A tryptophan on a surface helix marks one end of this site on the DNA starvation/stationary phase protection protein from Verrucomicrobiales. From there the site runs past a methionine and a tyrosine to a loop carrying an arginine and a phenylalanine.

Target sequence: MAKKKTTQKKKSTSPSIGLSADTRKKACSILNGILSDQHVLYIKTRNFHWNLIGGRFHTLHEHFEEMYNELAVAIDETAERIRMLGGVSPGSMKEFLANATLKEEKGAIIDGDAAIESLLSDHESVAQSLRKDIEKLEEDLGDVGSADFLTALLQKHEQTSWMLRSYLDVSGS

Starting minibinder, 63 residues: QSREEIEEEIRYSKAYLAPLRAIIENIRNDPDLTEEEKEQKAAKPVRSYEKQEKYLAELEAQL

Structure prediction before any mutation:
């Protein structure tokens, strides 16, 4: 009778979706790493969008905005996948930094080529991590739903890498 | 704004537009999408393409 003040509603119980609790926990750990890198990349892309220098960088300013808006959508989808597996999403900068493989970039003035090279390196690093994680999810864990989701993310990172590399194309000329 | 600076921005603009055109064409040629799905998926990249194409034309007019 006196417990009415502690919670509004009882939370849902564990999912019964054909994956064991141990499997779901391991899948969530993988997704946590991806989510953490996505946040570092999101903030870095915004940092470069704000701090680009040079009067001829209009194209990059607009393109980086499109990129971090796309990352915001992907971030939401990744956190929701964790929830679908019965996990609790990380939600603090401390948690993201602890689990990320990408390095932050301090706020500083940056030229276009340096910004492109930094983002390209990060997108390619995430693509490599995703490729390994897809294999583990599918072959070791049998979580084909998460593997398919990460495959979609991988394709987006590969497309972004291709576009970023186009700016640096071959000669840098 | 020097001619060299304008030419550099043109280079960046073209480097953005080329892969973006390929993305749009892939959507429009996807046999697994209905016409409504094609229109919906292409809407954002088409807007981005048209905006940048206008900017490129303005840059080229300065040369």
């Amino acid at each position: 009778m006196a417990k009415k003040k502690t919670t509004q509603k009882k939370k849902s119980t564990s999912p019964s979706i054909g994956l064991s609790a141990d499997t779901r926990k391991k899948a969530c750990s993988i997704l946590n790493g991806i989510l953490s890198d996505q946040h570092v990349l999101y903030i870095k892309t915004r940092n470069f969008h704000w701090n680009l220098i040079g009067g001829r960088f209009h194209t990059l300013h607009e393109h980086f905005e499109e990129m971090y808006n796309e990352l915001a959508v992907a971030i939401d989808e990744t956190a929701e996948r964790i929830r679908m597996l019965g996990g609790v999403s990380p939600g603090s900068m401390k948690e993201f930094l602890a689990n990320a493989t990408l390095k932050e970039e301090k706020g500083a003035i940056i030229d276009g080529d340096a910004a492109i090279e930094s983002l390209l390196s990060d997108h390619e690093s995430v693509a490599q991590s995703l490729r390994k994680d897809i294999e583990k999810l599918e072959e070791d864990l049998g979580d084909v739903g998460s593997a398919d989701f990460l495959t979609a993310l991988l394709q987006k990172h590969e497309q972004t890498s291709w576009m970023l590399r186009s700016y640096l194309d071959v000669s840098g000329s | 704004q020097s001619r060299e600076e304008i030419e550099e921005e043109i280079r960046y603009s073209k480097a953005y537009l080329a892969p973006l055109r390929a993305i749009i064409e892939n959507i429009r040629n996807d046999p697994d999408l209905t016409e409504e799905e094609k229109e919906q998926k292409a809407a954002k990249p088409v807007r981005s393409y048209e905006k940048q194409e206008k900017y490129l034309a303005e840059l080229e007019a300065q040369l």

All structures and effects here come from computation, not experiment.

The binder lays its first helix across the site. Its Glu9 hydrogen bonds to the target's backbone from Phe57 to Thr59, its Tyr12 and Tyr16 cover the middle, and its Pro19, Ala22 and Ile23 meet target Trp162. Each mutant is made from, and compared with, the parent sequence, meaning the best design so far.

## Mutant 1: positions 1 and 6

Q1H with I6E is predicted to diminish binding. Binder Gln1 rests against target Arg56 and binder Ile6 grazes it, whereas neither new residue holds a steady contact. Even the glutamate finds no lasting salt bridge there.

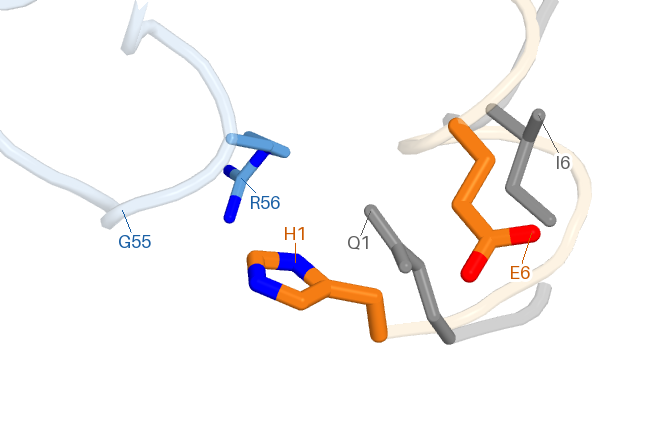
Q1H and I6E near target Gly55 and Arg56, with old side chains gray, new ones orange and target residues blue. Throughout, dashed lines are the polar contacts of just the one model drawn; the text follows the consensus of the predictions, so the two can differ.

## Mutant 2: positions 5, 16 and 19

Together, E5D, Y16R and P19Q are predicted to boost binding, and all are carried forward. Binder Arg16 turns the tyrosine's hydrogen bond with target Glu66 into a salt bridge and adds a hydrogen bond to target His63. Binder Gln19 keeps the proline's packing against target Trp162 and Met163, while hydrogen bonding to target Ser166 and the Met163 backbone.

Binder Asp5 only brushes target Gly55. The new polar contacts probably outweigh two losses, binder Ala15's backbone bond to target Ser166 and binder Ile23's contact with target Trp162, though no replacement is tested alone.

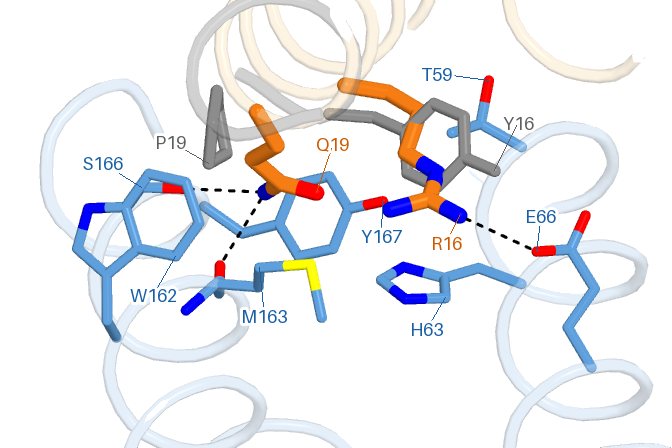
Y16R and P19Q with target His63, Glu66, Trp162, Met163 and Ser166.

## Mutant 3: positions 12 and 16

The pair Y12D and R16S is predicted to diminish binding sharply, and no reliable pose emerges. In the parent sequence, binder Tyr12 lies against target Leu60, Ile116 and Tyr167 and hydrogen bonds to target Asp113. Aspartate would bring like charges together there, while serine is presumably too short to reach target Glu66.

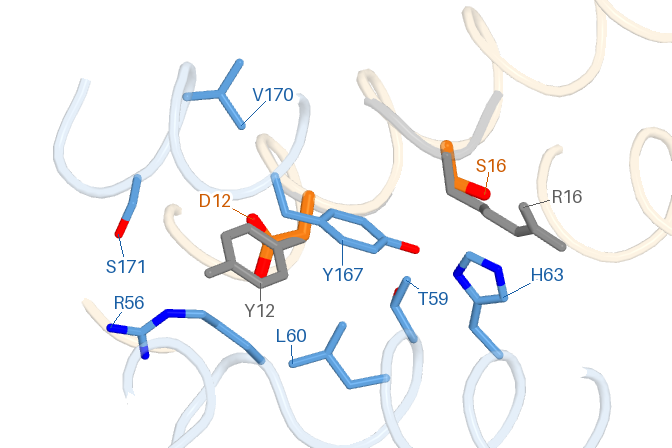
Y12D and R16S laid onto the parent's pose, with target Leu60, His63 and Tyr167.

## Mutant 4: positions 5, 8 and 19

With D5Q, E8D and Q19E, predicted binding is greatly diminished and the binder's placement becomes uncertain. Shortening binder Glu8 may strain its salt bridge to target Arg56. Glutamate at 19 has glutamine's shape but cannot donate a hydrogen bond to the backbone of target Met163.

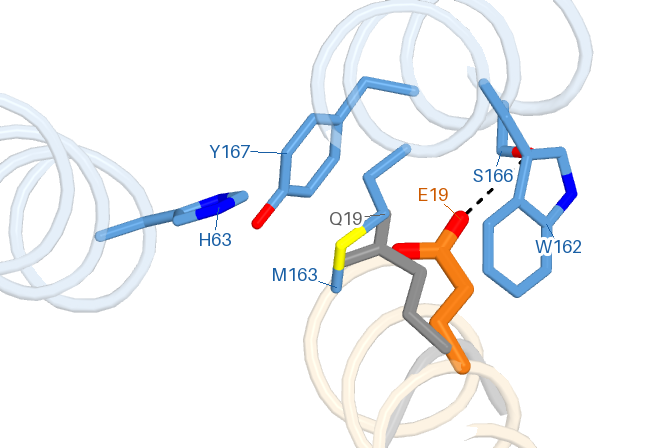
Q19E beside target Trp162, Met163 and Ser166.

## Mutant 5: positions 15 and 16

Combining A15E and R16H is predicted to diminish binding severely. Without a trustworthy pose, the reasons are inferences: histidine, short and mostly neutral, is a poor substitute in the salt bridge to target Glu66, and glutamate puts a charge where binder Ala15 touches target Tyr167.

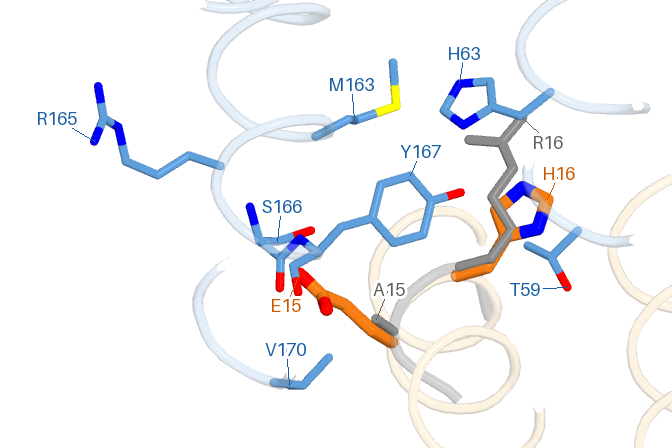
R16H and A15E on the parent's pose, near target His63, Ser166 and Tyr167.

## Mutant 6: positions 9, 11 and 12

E9N, R11T and Y12H greatly diminish predicted binding, leaving the complex poorly defined. Asparagine may fall short of the bonds that binder Glu9 makes around target Thr59. Histidine offers less nonpolar surface than binder Tyr12, and threonine could forfeit binder Arg11's contact with target Val170.

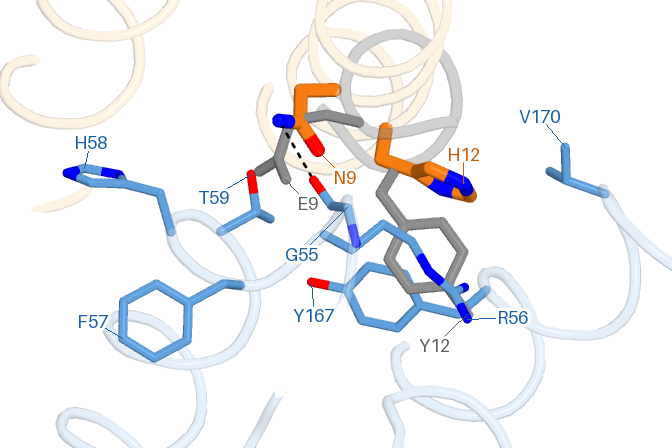
Y12H and E9N with target Arg56, Thr59 and Tyr167.

## Mutant 7: positions 13 and 16

S13A plus R16E is predicted to diminish binding by a wide margin, with no dependable pose. Binder Ser13 hardly meets target Thr59 in this parent sequence, so suspicion falls on the charge reversal, which would set a carboxylate opposite target Glu66.

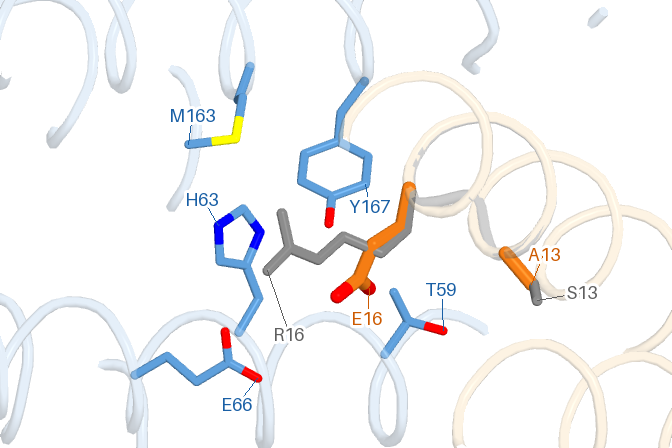
R16E and S13A overlaid on the parent's pose, with target Thr59, His63 and Glu66.

## Mutant 8: positions 15 and 48

For A15V with S48T, the prediction is a boost in binding, and this becomes the parent sequence. Where binder Ala15 reaches only target Tyr167, valine also meets target Ser166 and Val170. That broader packing plausibly pays for some lost hydrogen bonds: binder Thr48 gives up the serine's bond to target Glu66, and binder Glu8 lets go of target Ser171 and Gly172.

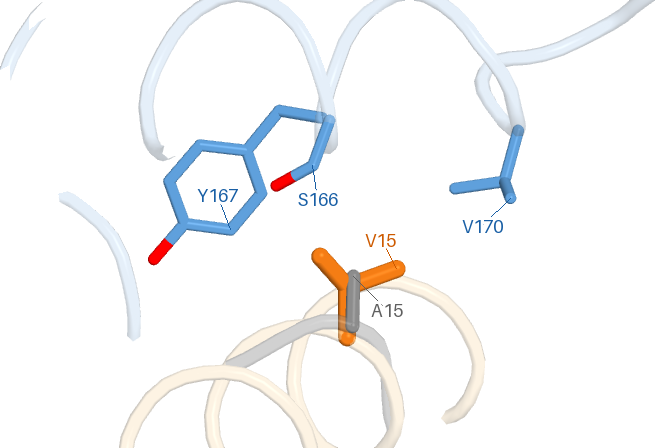
A15V against target Ser166, Tyr167 and Val170.

## Mutant 9: positions 9, 13 and 19

E9D, S13V and Q19L are predicted to diminish binding strongly. All three positions still touch the target, but their hydrogen bonds vanish. Binder Asp9 misses the target's Phe57 to Thr59 stretch, binder Val13 cannot make the bond serine now forms with target Thr59, and binder Leu19 has no amide for target Met163 or Ser166. Packing alone seems insufficient.

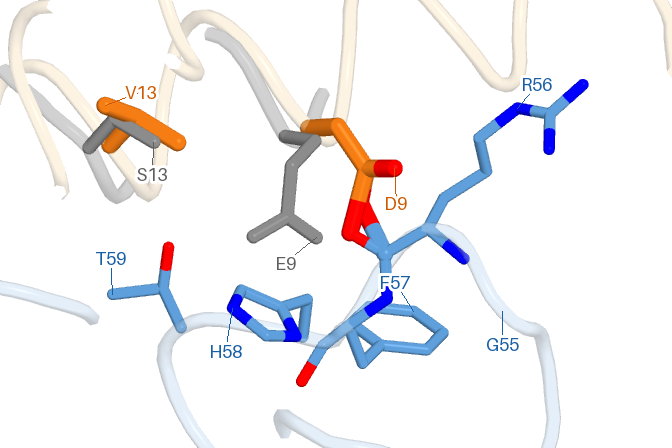
E9D and S13V along target Gly55 to Thr59.

## Mutant 10: positions 5, 16 and 22

Introducing D5N, R16M and A22L leaves predicted binding much diminished and the pose unresolved. Methionine has much of arginine's length but no charge for target Glu66. Leucine might also crowd target Trp162, where binder Ala22 already sits.

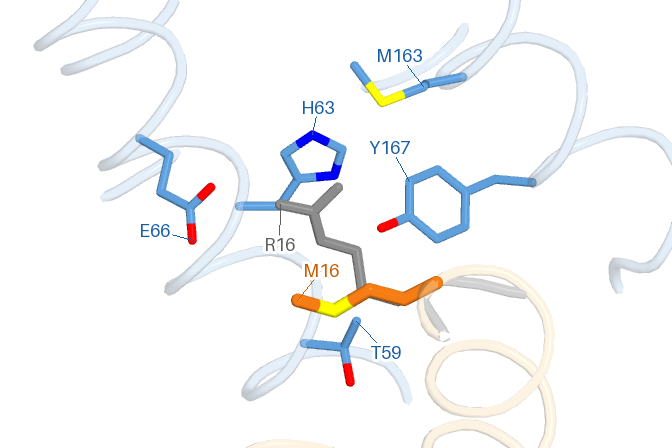
R16M placed on the parent's pose, near target Thr59, His63 and Glu66.

## Mutant 11: positions 12 and 19

Y12E with Q19W is predicted to diminish binding steeply, and the binder cannot be placed reliably. Glutamate would push a charge among target Leu60 and Ile116, close to acidic Asp113. Tryptophan may be too bulky for the space binder Gln19 occupies.

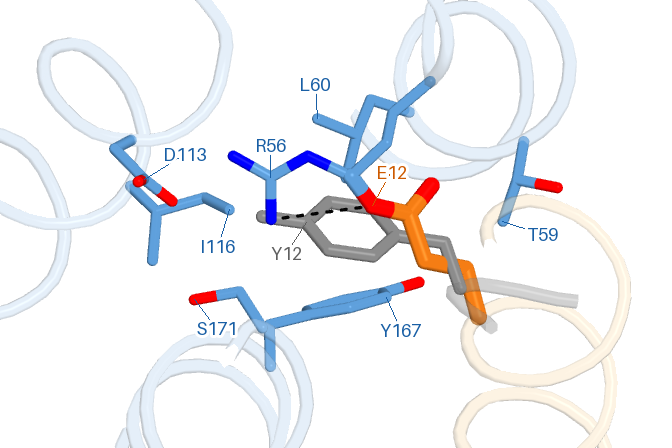
Y12E among target Leu60, Asp113, Ile116 and Tyr167.

## Mutant 12: positions 5, 12 and 19

After D5E, Y12I and Q19Y, binding is expected to diminish greatly, and no convincing pose appears. Isoleucine is nonpolar but lacks tyrosine's reach and its hydroxyl for target Asp113. A ring again displaces the amide at binder position 19, so either change could be responsible.

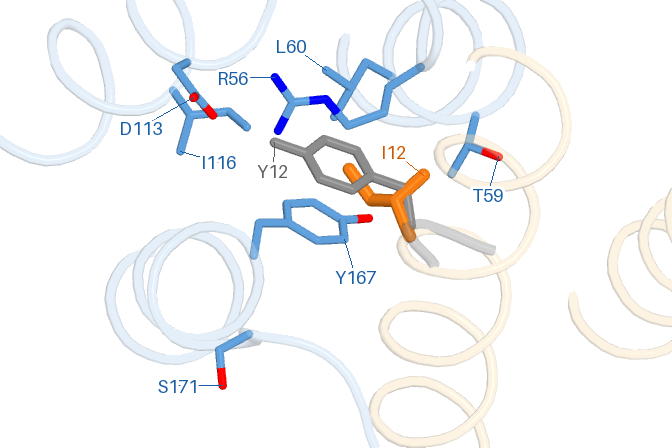
Y12I with target Leu60, Asp113, Ile116 and Tyr167.

## Mutant 13: positions 16 and 19

The reversions R16Y and Q19P are predicted to diminish binding drastically. They remove the charge facing target Glu66 and the amide bonding to target Met163 and Ser166, which supports this pair's importance in mutant 2. The contacts do not explain why the pose becomes uncertain when the starting design accommodates both residues.

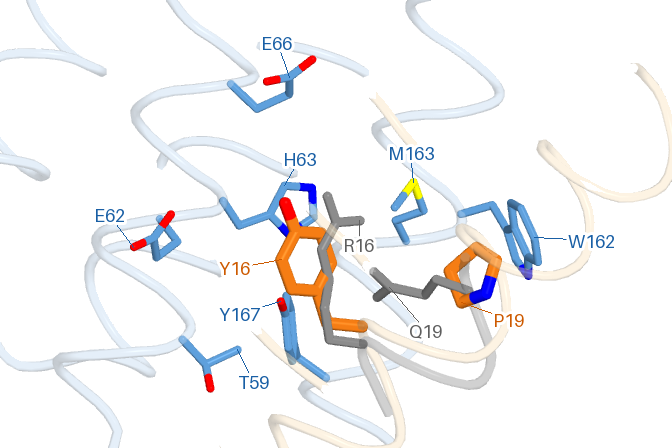
R16Y and Q19P near target His63, Glu66, Trp162 and Met163.

## Mutant 14: positions 8, 12 and 55

E8V, Y12V and Y55M heavily diminish computed binding and yield no settled pose. Valine probably leaves much of binder Tyr12's niche empty. The binder also loses the charge paired with target Arg56 and the ring lying against target His58.

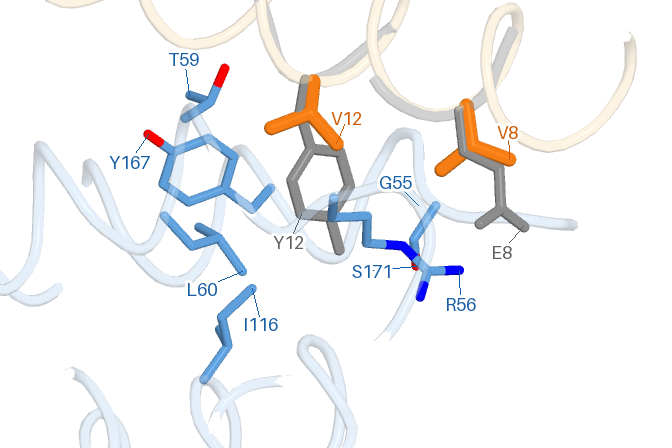
Y12V and E8V superposed on the parent's pose, with target Arg56, Leu60, Ile116 and Tyr167.

## Mutant 15: positions 8, 16 and 52

E8Q, R16Y and Q52N are predicted to diminish binding. Binder Tyr16 still lies against target Thr59 and His63 but lacks arginine's polar bonds, and binder Gln8 loses the salt bridge to target Arg56. Binder Asn52 bonds to target Glu62 instead of Thr59, while binder Gln19 releases target Ser166. A new salt bridge from binder Lys44 to target Glu66 apparently does not compensate.

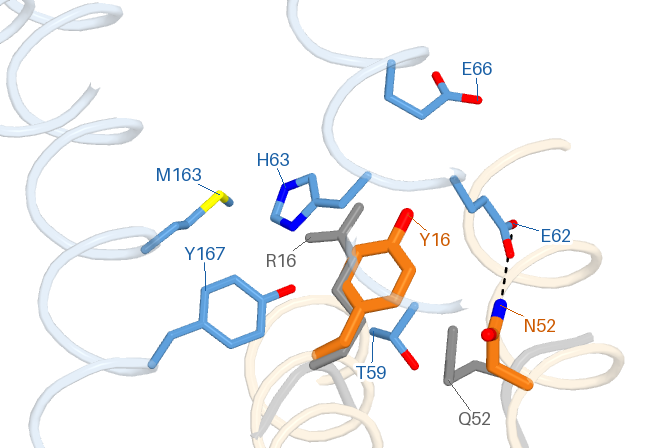
R16Y and Q52N with target Thr59, Glu62, His63 and Glu66.

## Mutant 16: positions 1 and 8

Q1M with E8L is predicted to boost binding, and both replacements are kept. Binder Met1 settles against target Arg56, where the glutamine no longer has a steady contact. Binder Leu8 trades the salt bridge to that arginine for contact with target Phe57. This loop seems to welcome nonpolar side chains, although the two contributions cannot be separated.

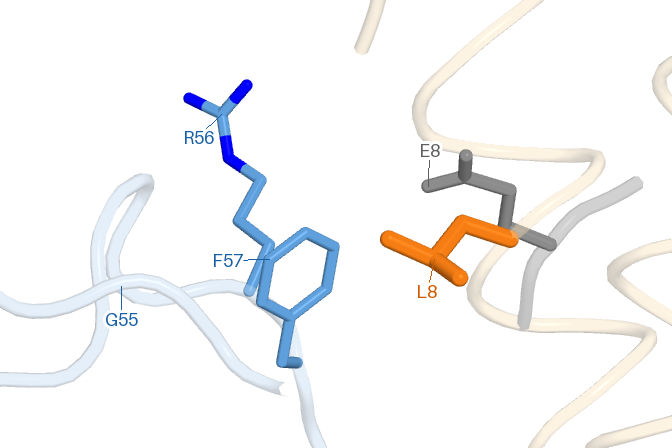
E8L beside target Gly55, Arg56 and Phe57.

## Mutant 17: positions 48 and 55

With T48S and Y55F, binding is predicted to diminish. Binder Ser48 regains its hydrogen bond to target Glu66, and binder Phe55 meets target His58 as tyrosine does, so local contacts do not explain the result. Farther away, binder Tyr12 loses its bond to the backbone of target Asp113, and binder Gln19 its contact with target Tyr167.

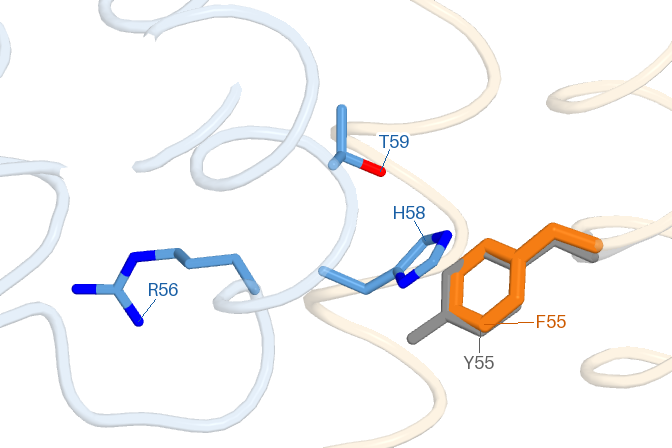
Y55F near target Arg56, His58 and Thr59.

## What the target wants

The best design is mutant 16, predicted to bind far better than the start. It carries Q1M, E5D, E8L, A15V, Y16R, P19Q and S48T.

Final sequence: MSREDIELEIRYSKVRLAQLRAIIENIRNDPDLTEEEKEQKAAKPVRTYEKQEKYLAELEAQL

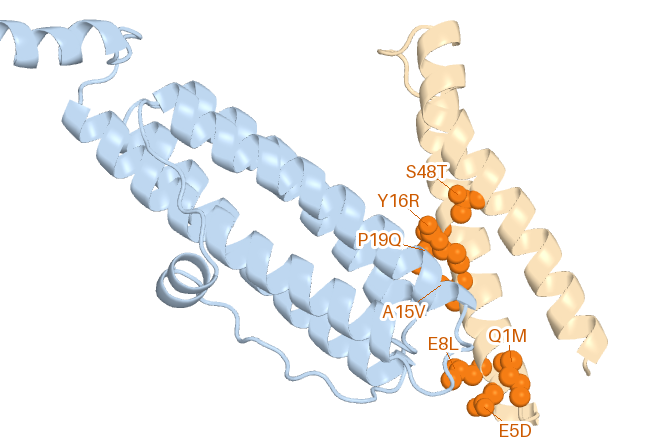
The final complex, with the target pale blue, the binder pale orange and side chains that differ from the start as orange spheres.

The predictions favor a helix anchored at binder positions 9, 12, 16 and 19, though every mutant combines replacements, so individual roles are inferred. Position 9 suits a glutamate long enough to reach the backbone of target His58 and Thr59. Position 12 suits tyrosine, with its ring against target Leu60, Ile116 and Tyr167 and its hydroxyl on Asp113. Arginine at 16 pairs with target Glu66 and His63, and glutamine at 19 covers target Trp162 while bonding to Met163 and Ser166.

Around these anchors, the favored binder has nonpolar Met1 and Leu8 on the target's loop, Val15 against target Tyr167, and Ser13 and Gln52 bonding to target Thr59, and it retains its own Thr48 and Tyr55. The predictions disfavor acidic residues at binder positions 12, 16 and 19, shorter side chains at 9 and 12, aromatic rings at 19, and exchanging the anchors' polar bonds for packing alone.